Target, a SiaC family regulatory phosphoprotein domain-containing protein from unclassified Bacteroidota: MNTLRIESTEISPKIVYDANKYHFEIIGESRPENVREFYDPVIEWMDNFINEINIEKELNFDFKLEYFNSSSAKYILDILYKLTEYNAKGLIITINWYYEDGDDDMLEAGQEMSRMVSFKFNYVIILD
Binder, the starting parent sequence, a 65-residue minibinder: EEEEEESFFKRESPEFIRLFLKFLAAIENGDKDGVEKVFEELIKYAKSEKQRDMAKSVLEAWEEQ

Predicted starting complex, target first:
Amino acid sequence: MNTLRIESTEISPKIVYDANKYHFEIIGESRPENVREFYDPVIEWMDNFINEINIEKELNFDFKLEYFNSSSAKYILDILYKLTEYNAKGLIITINWYYEDGDDDMLEAGQEMSRMVSFKFNYVIILD
Amino acid sequence: EEEEEESFFKRESPEFIRLFLKFLAAIENGDKDGVEKVFEELIKYAKSEKQRDMAKSVLEAWEEQ
Repeated sequence: MNTLRIESTEISPKIVYDANKYHFEIIGESRPENVREFYDPVIEWMDNFINEINIEKELNFDFKLEYFNSSSAKYILDILYKLTEYNAKGLIITINWYYEDGDDDMLEAGQEMSRMVSFKFNYVIILD
Repeated sequence: EEEEEESFFKRESPEFIRLFLKFLAAIENGDKDGVEKVFEELIKYAKSEKQRDMAKSVLEAWEEQ
């Protein structure tokens, strides 16, 4: 599959899913005006990727979200549930949830989502 | 003009986002009493009609399943 690449805007995050390196990332702020229009292609890409998973590889997914609103949270959960489907097929997955030093709200959001999807996250503090 | 400023300055409060995540968790767990309780708190903390409409839409979609 081709890499999924979406450039960031003031209200939507950068998304890079590198299907060759098995490194996925979401970076920035998520409050798009049309949340479905933004995230539907992302979910569709992930639905297609399930047929090409090489379980000898290990997936690393970096969530570097500075902020997300509630409508985005719903889609972020959908992404996380899709990752649990990959894991159920045998893919080893590491989820790295980044948060700024002192941003307890972002850390707690990650912890809540981790409980909801029943999947362990690594929490990575951003200093500076 | 108010709507334009809303799009630039309308970050949702951390409390609303946290409650929304709890709302989604209650839905996922099939906790009907929890869904109703958290929904009432969500409406209380909502600061815009868009937030109320989104919460209602999620509740209605869940109730129709």

The site on the target combines helix and loop. Its helices offer Ser70, Ser71, Ala73, Lys74, Leu77 and Tyr81, then Asp105, Glu108, Ala109, Glu112, Met113 and Met116. Its loops add Glu29, Arg31, Glu33, Tyr67, Phe68 and Asn69. This is a largely greasy surface with many acidic residues around it.

The binder meets it mainly with its first helix. There Phe16, Ile17, Phe20, Leu21, Leu24 and Ala25 face the target, while Met54 reaches over from the third helix. In the loop before the first helix, Arg11 forms a salt bridge with the target's Glu29, and Glu12 hydrogen-bonds around Tyr67 and Ser70.

Both the structures and the verdicts below come from computation, not from the laboratory, so every statement about binding is a prediction.

## Variant 1: Phe16→Leu

Phe16 sits on the binder's first helix, with its ring against the target's Ser70. What happens if leucine, also hydrophobic but smaller and not aromatic, takes its place?

Result: This variant is a poorer predicted binder than the parent sequence, which stays as it is. Leu16 makes only slight contact with Ser70. An aromatic ring may simply suit this position better than an aliphatic chain.

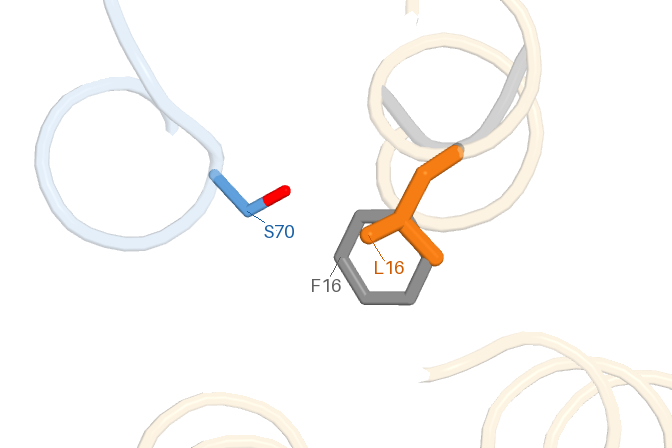
Phe16→Leu beside the target's Ser70, with the old side chain in gray, the new one in orange and the target residue in blue. These views use one predicted model apiece and draw its polar contacts as dashes; the discussion ignores those that don't recur across predictions.

## Variant 2: Lys10→Phe, Ala25→Lys, Glu28→Tyr

In the parent sequence, the loop residue Lys10 has no lasting contact with the target. Ala25, on the first helix, rests on the target's Met116, and Glu28, further along that helix, only grazes Tyr81. What do two aromatic residues and a new positive charge do here?

Result: The variant is about as good a predicted binder as the parent sequence, which is kept. Phe10 touches Arg31 lightly. Lys25 forms a salt bridge with Glu112 and still contacts Met116, but it also lies near Arg115, another positive charge. Tyr28 now rests on Tyr81 and Met116, and the binder's Arg18 gains a salt bridge with Asp105. Lys25's attraction to Glu112 may be partly cancelled by repulsion from Arg115, though three edits made together cannot be judged separately.

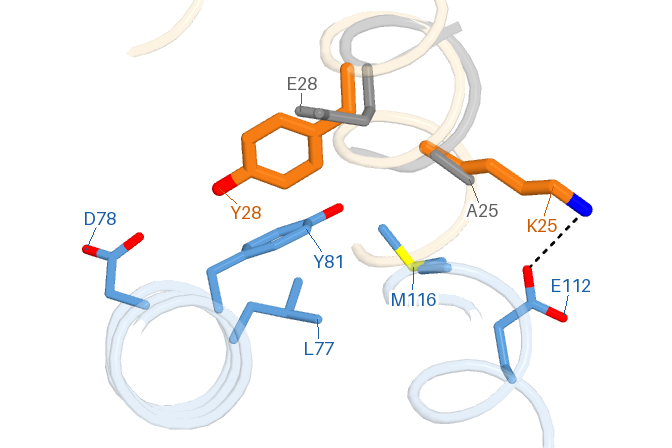
Ala25→Lys and Glu28→Tyr near the target's Leu77, Asp78, Tyr81, Glu112 and Met116.

## Variant 3: Glu12→Tyr, Pro14→Lys, Glu28→Phe

Glu12 is a busy loop residue. Its backbone hydrogen-bonds to the target's Tyr67, its side chain hydrogen-bonds to Ser70 and to that residue's backbone, and it also touches Asn69. Pro14, at the start of the first helix, lies against Asp105, and Glu28 grazes Tyr81. Can the interface absorb changes at all three?

Result: Here the variant is a much poorer predicted binder, and the parent sequence stands. The model does not place it reliably on the target, so no new contacts can be read. Tyrosine lacks glutamate's negative charge, which may matter at position 12, but the combination does not show which edit does the harm.

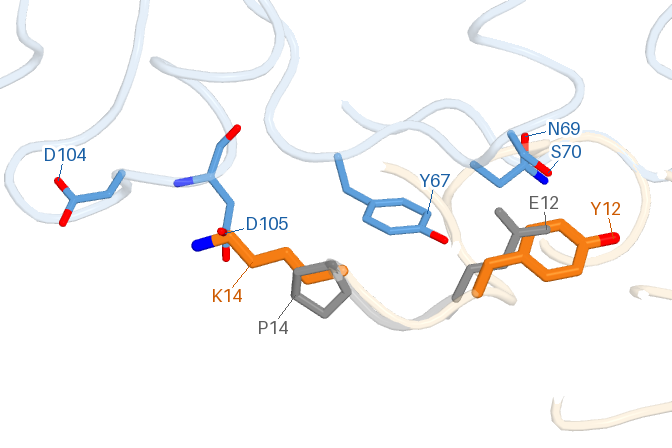
Glu12→Tyr and Pro14→Lys, with the variant laid onto the earlier design's pose, near the target's Tyr67, Asn69, Ser70, Asp104 and Asp105.

## Variant 4: Phe16→Ser

Phe16 comes up again, still touching the target's Ser70. Would a small polar side chain serve better beside a serine?

Result: Serine makes a poorer predicted binder, so the parent sequence does not change. Ser16 has little contact with Ser70. Arg18 gains salt bridges with Asp105 and Glu108, yet these do not rescue the prediction. As with leucine, the loss of the aromatic ring is a plausible reason.

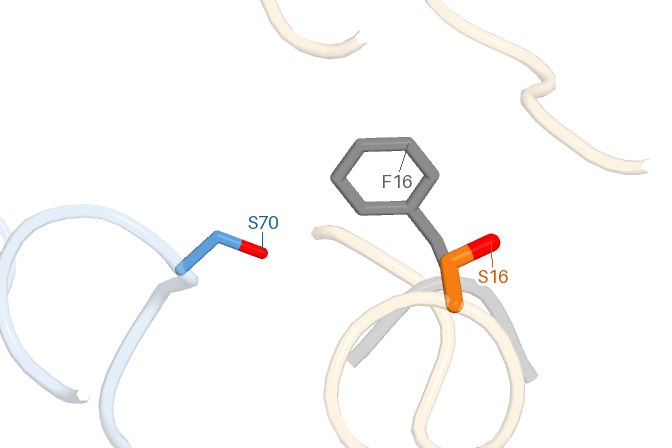
Phe16→Ser beside the target's Ser70.

## Variant 5: Met54→Leu

Met54, on the binder's third helix, covers the target's Ser70 and Ser71. Does it matter if one hydrophobic side chain replaces another of similar size?

Result: It does: this is a better predicted binder, and Leu54 is carried forward into the parent sequence. Leu54 touches the same two serines, so its own contacts do not explain the gain. The changes lie on the first helix, where Arg18 forms a salt bridge with Asp105, and Leu24 and Glu28 both reach Met116, while Leu21 lets go of Met113. Those shifts may contribute.

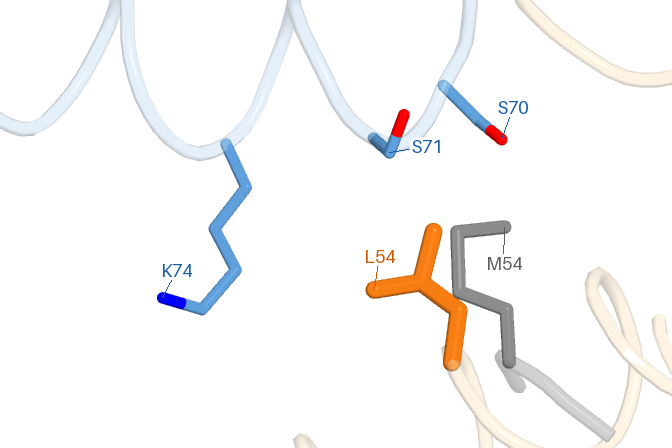
Met54→Leu near the target's Ser70, Ser71 and Lys74.

## Variant 6: Phe20→Trp, Ala25→Gly, Lys50→Gly

Phe20 lies against the target's Ser70 from the first helix, and Ala25 against Met116. Lys50, on the third helix, comes only lightly near Glu33. What follows from one larger ring and two glycines?

Result: The parent sequence, with Leu54, remains ahead, as this variant is a poorer predicted binder. Trp20 keeps its contact with Ser70 and adds a hydrogen bond to that residue's backbone. Gly25 has almost no contact with Met116, and Gly50 has none that lasts. Glycine has no side chain to offer, which may outweigh the tryptophan's gain, but the edits are not tested apart.

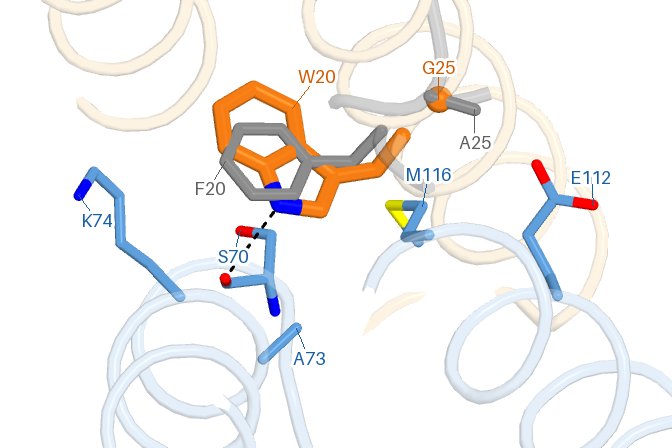
Phe20→Trp and Ala25→Gly near the target's Ser70, Ala73, Lys74, Glu112 and Met116.

## Variant 7: Phe9→Met, Glu28→Arg, Leu54→Lys

In the current parent sequence, the loop residue Phe9 touches the target's Ile11, and its backbone hydrogen-bonds to Arg31. Glu28 hydrogen-bonds to Tyr81 and touches Met116. Leu54 covers Ser70 and Ser71. Do these positions accept a different hydrophobic residue and two positive charges?

Result: Together they give a much poorer predicted binder, and none is kept. Met9 loses its steady contacts. Arg28 keeps the hydrogen bond to Tyr81 but leaves Met116, and Lys54 hydrogen-bonds to both serines while touching only Ser71. Elsewhere, Arg18 pairs with Glu108, Leu21 meets Met113, Leu24 trades Met116 for Lys74, and Val58 loses Lys74. Putting a charge where leucine was may be part of the cost, though the three edits cannot be separated.

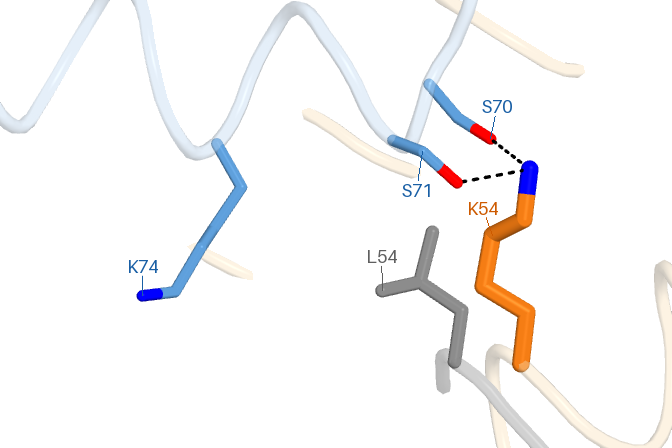
Leu54→Lys near the target's Ser70, Ser71 and Lys74.

## Variant 8: Arg18→Tyr, Leu21→Tyr, Ala25→His

These three positions lie along the first helix. Arg18 holds a salt bridge with the target's Asp105, Leu21 rests on Ala109, and Ala25 on Met116. Can larger, ring-bearing side chains take over?

Result: A much poorer predicted binder comes out, and the parent sequence is unchanged. The modelled placement is too uncertain for any contacts to be trusted. Tyrosine has no positive charge with which to replace Arg18's salt bridge, a likely loss, but the variant does not divide the blame.

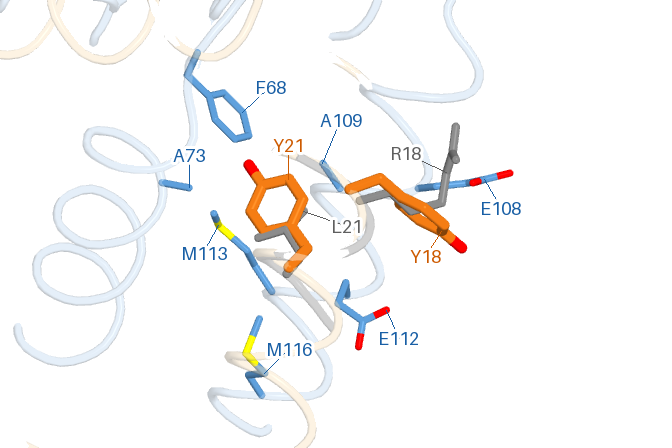
Arg18→Tyr and Leu21→Tyr, with the variant laid onto the earlier design's pose, near the target's Phe68, Ala73, Glu108, Ala109, Glu112, Met113 and Met116.

## Variant 9: Lys10→Ala

Lys10 sits in the loop before the first helix and has no lasting contact with the target. Is its long, charged side chain needed?

Result: Apparently not much, since the variant and the parent sequence are predicted to bind about equally well. The parent is kept. Ala10 also touches nothing steadily, while Leu21 picks up Met113. A side chain that makes no contact probably has little to lose when it is trimmed.

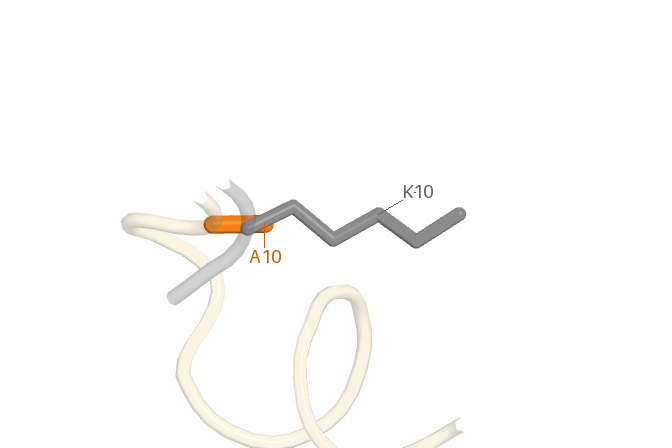
Lys10→Ala, where no target residue is close enough to be drawn.

## Variant 10: Phe20→Leu, Leu21→Val, Lys50→Tyr

Phe20 touches the target's Ser70, Leu21 touches Ala109, and Lys50 brushes Glu33. How do two smaller hydrophobic residues on the first helix, plus an aromatic one on the third, change the fit?

Result: As a predicted binder the variant is much poorer, so the parent sequence holds. Leu20 still meets Ser70. Val21 exchanges Ala109 for Phe68 and Met113, and Tyr50 only skims Ser71. Arg18 gains contact and a salt bridge with Glu108, but Glu15 now lies close to Asp105, negative beside negative. Leu54 loses Ser71, and Val58 loses Lys74. The smaller side chains may fill the surface less well, although no single edit can be held responsible.

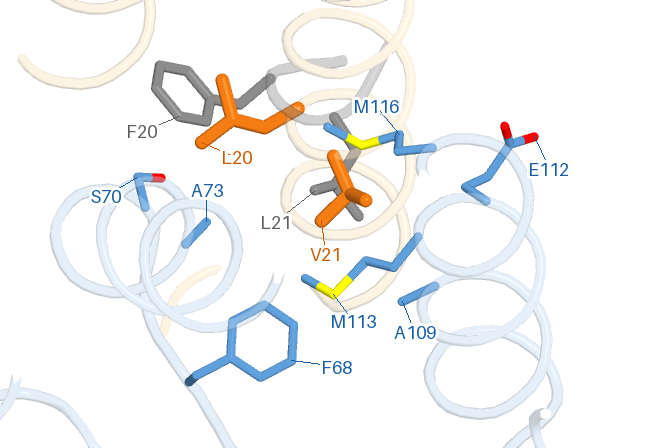
Phe20→Leu and Leu21→Val near the target's Phe68, Ser70, Ala73, Ala109, Glu112, Met113 and Met116.

## Variant 11: Glu12→Leu, Lys50→Leu, Leu54→Met

Glu12 still has its hydrogen bonds around the target's Tyr67 and Ser70, along with contact to Asn69. Lys50 lies loosely near Glu33. Leu54 covers Ser70 and Ser71, and this edit returns it to the starting methionine. Can more hydrophobic surface make up for the lost charges?

Result: The prediction says no: this is a much poorer binder by computation, and the parent sequence keeps Leu54. With no dependable placement on the target, the new contacts remain unknown. Leucine's side chain cannot hydrogen-bond as Glu12's does, which is one likely cost among three combined edits.

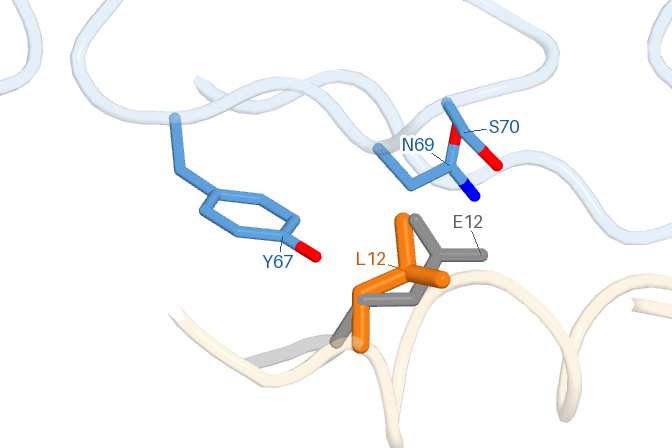
Glu12→Leu, with the variant laid onto the earlier design's pose, near the target's Tyr67, Asn69 and Ser70.

## Variant 12: Phe9→Ser

Phe9 touches the target's Ile11, and its backbone hydrogen-bonds to Arg31. What if this loop residue becomes small and polar?

Result: Little changes, as the variant is about as good a predicted binder as the parent sequence, which is retained. Ser9 keeps both contacts and adds touch and a hydrogen bond to Glu33. Nearby, the binder's Ser7 also hydrogen-bonds to Glu33, and the backbone of Phe8 to Asn69. The bond to Arg31 comes from the backbone, so it need not depend on the phenylalanine ring.

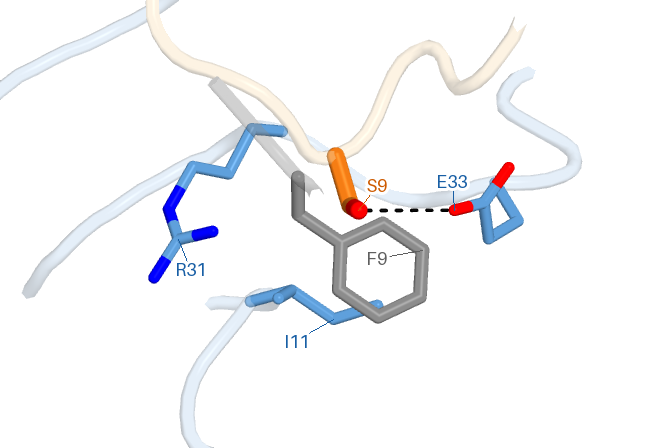
Phe9→Ser near the target's Ile11, Arg31 and Glu33.

## Variant 13: Ile17→Tyr

Ile17, on the first helix, nestles against the target's Tyr67 and Phe68. Would a third aromatic ring fit among them?

Result: With tyrosine here, the design is a much poorer predicted binder, and Ile17 stays. Tyr17 still touches Phe68 but swaps Tyr67 for Asn69. Tyrosine is both bulkier and more polar than isoleucine, so it probably suits this greasy spot less well.

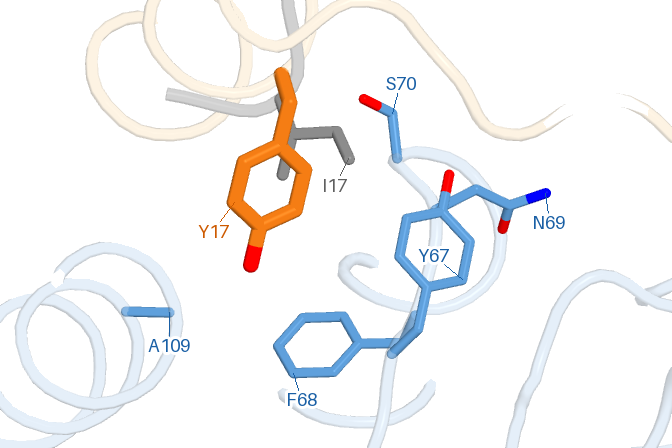
Ile17→Tyr near the target's Tyr67, Phe68, Asn69, Ser70 and Ala109.

## Variant 14: Ala25→Arg

Ala25 is a small residue on the first helix, resting on the target's Met116. Does arginine, long and positively charged, find a useful partner here?

Result: It finds one, yet the variant is predicted to bind no better and no worse than the parent sequence, to any clear degree. Ala25 is kept. Arg25 forms a salt bridge with Glu112 and touches Met116, but it also lies against Arg115. Elsewhere, Arg18 pairs with Glu108 and Leu21 touches Glu112. Attraction to Glu112 and repulsion from Arg115 may roughly balance.

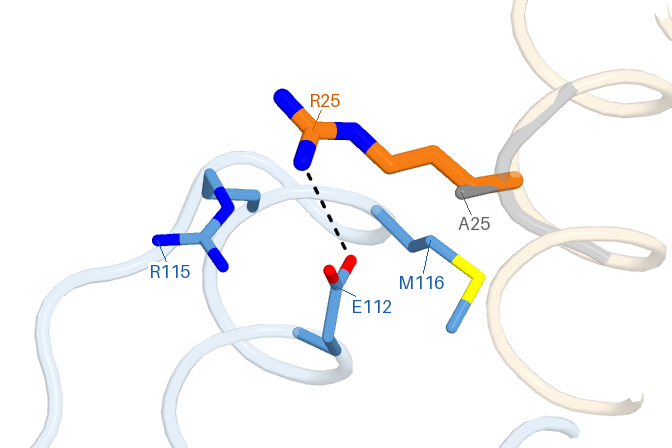
Ala25→Arg near the target's Glu112, Arg115 and Met116.

## Variant 15: Glu28→Tyr

In the present parent sequence, Glu28 hydrogen-bonds to the target's Tyr81 and touches Met116. Tyrosine appeared here earlier, alongside two other edits. What does it do alone?

Result: On its own it makes a poorer predicted binder, and Glu28 remains. Tyr28 contacts Tyr81 and Met116 and hydrogen-bonds to the backbone of Met116, while Leu21 reaches Met113. What disappears is the hydrogen bond to Tyr81, a possible reason for the drop. In the starting design Glu28 had no such bond to lose.

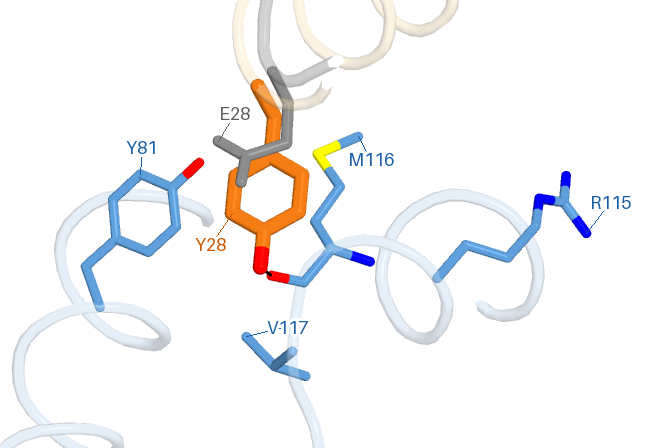
Glu28→Tyr near the target's Tyr81, Arg115, Met116 and Val117.

## Variant 16: Ala25→Val

Ala25 rests on the target's Met116. Might a slightly larger hydrophobic side chain cover that methionine better?

Result: The variant is a poorer predicted binder, so alanine stays in the parent sequence. Val25 touches both Glu112 and Met116, and Leu21 gains Met113, but Leu24 loses Met116. Valine's added bulk may disturb its neighbor more than its own contacts repay.

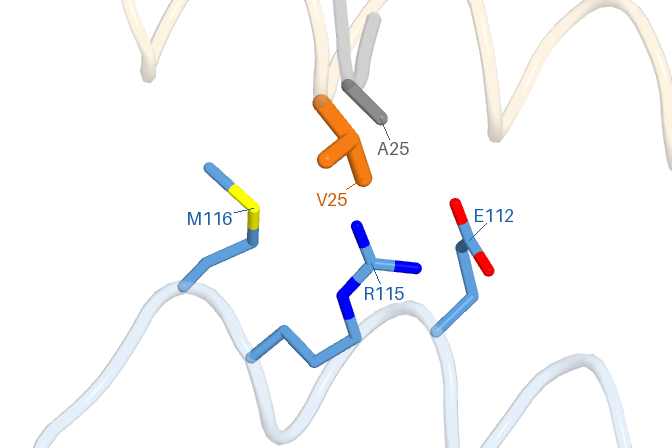
Ala25→Val near the target's Glu112, Arg115 and Met116.

## Variant 17: Phe9→Ser, Glu12→Asp, Phe16→Tyr

Phe9 touches the target's Ile11 and hydrogen-bonds to Arg31 through its backbone. Glu12 hydrogen-bonds to Tyr67 and Ser70 and touches Asn69. Phe16 lies against Ser70. Each edit is fairly mild: a smaller polar residue, a shorter acid, and a ring with a hydroxyl. How do they fare together?

Result: A better predicted binder than the parent sequence emerges, and all three edits are carried forward. Ser9 keeps the backbone hydrogen bond to Arg31 but not the contact with Ile11. Asp12 keeps Glu12's hydrogen bonds and its touch on Asn69, and Tyr16 has only slight contact with Ser70. These contacts do not explain the gain. Phe9→Ser alone made no clear difference, so the benefit may come from the other two edits or from the combination.

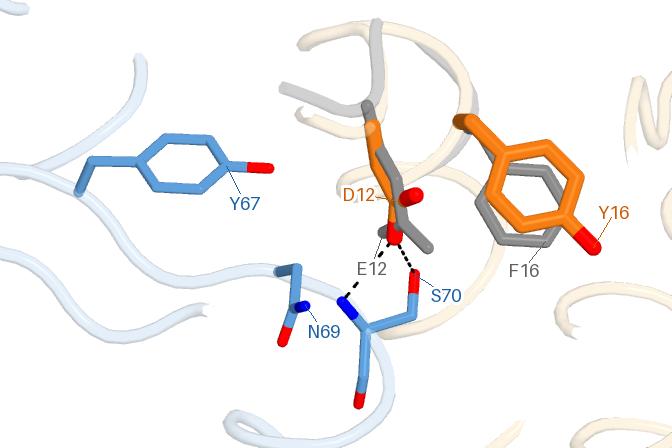
Glu12→Asp and Phe16→Tyr near the target's Tyr67, Asn69 and Ser70.

## Variant 18: Leu24→Phe

The parent sequence now carries Ser9, Asp12, Tyr16 and Leu54. Its Leu24, on the first helix, sits against the target's Leu77 and Met116. Would a larger aromatic side chain grip this patch more firmly?

Result: Phenylalanine gives a poorer predicted binder, and Leu24 is kept. Phe24 touches more of the target, adding Ala73 and Lys74 to Leu77 and Met116, and Leu21 gains Met113. More contact does not bring a better prediction here, perhaps because the larger ring fits less comfortably.

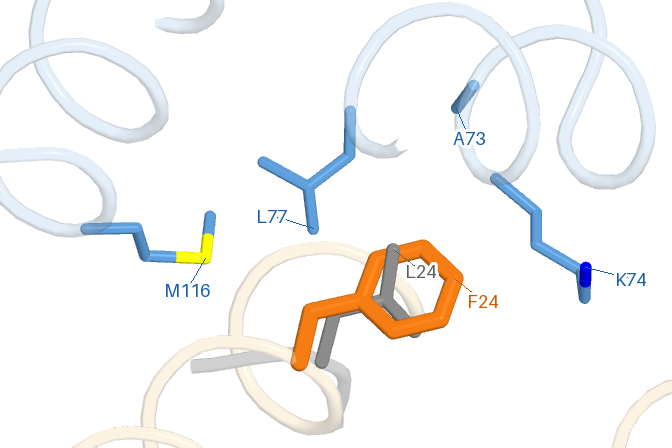
Leu24→Phe near the target's Ala73, Lys74, Leu77 and Met116.

## The design that remains

The best design is the parent sequence left after the last variant. It differs from the start by Phe9→Ser, Glu12→Asp, Phe16→Tyr and Met54→Leu, and it is a much better predicted binder than the start.

Final design: EEEEEESFSKRDSPEYIRLFLKFLAAIENGDKDGVEKVFEELIKYAKSEKQRDLAKSVLEAWEEQ

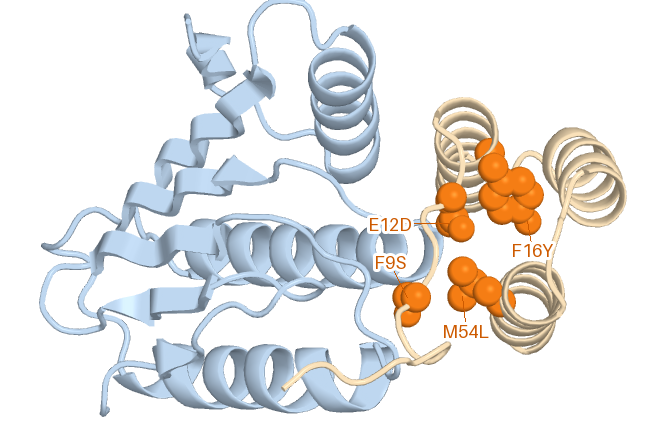
The whole final complex, with the target in pale blue, the binder in pale orange, and the side chains that differ from the start as orange spheres.

## What this target wants from a binder

The predictions favor a first helix with a hydrophobic face of well-chosen size. Ile17 against the target's Tyr67 and Phe68, and Leu24 against Leu77 and Met116, each do worse when replaced singly by a larger aromatic residue. Phe20 and Leu21 belong to the same face, but they were changed only in combinations, so their individual needs are less certain. Position 16 seems to want an aromatic ring: leucine and serine both do worse, while tyrosine appears in a better combination.

Beside Met116, position 25 favors a small alanine. Lysine or arginine is tolerated without clear gain, and valine does worse. At position 28, glutamate is the safer choice once it hydrogen-bonds to Tyr81.

Charge matters at the edges. An acid at position 12 can hydrogen-bond to Ser70, and the shorter aspartate keeps those bonds. Arg11 and Arg18 suit the target's acidic Glu29 and Asp105, though Arg11 was never varied and Arg18 only in company. On the third helix, leucine at position 54 is favored over methionine beside Ser70 and Ser71, while lysine there was tried only in a poor combination.

Positions 9 and 10 are more forgiving. Above all, the predictions advise against counting contacts alone: Phe24 and Val25 both touch more of the target, and both do worse.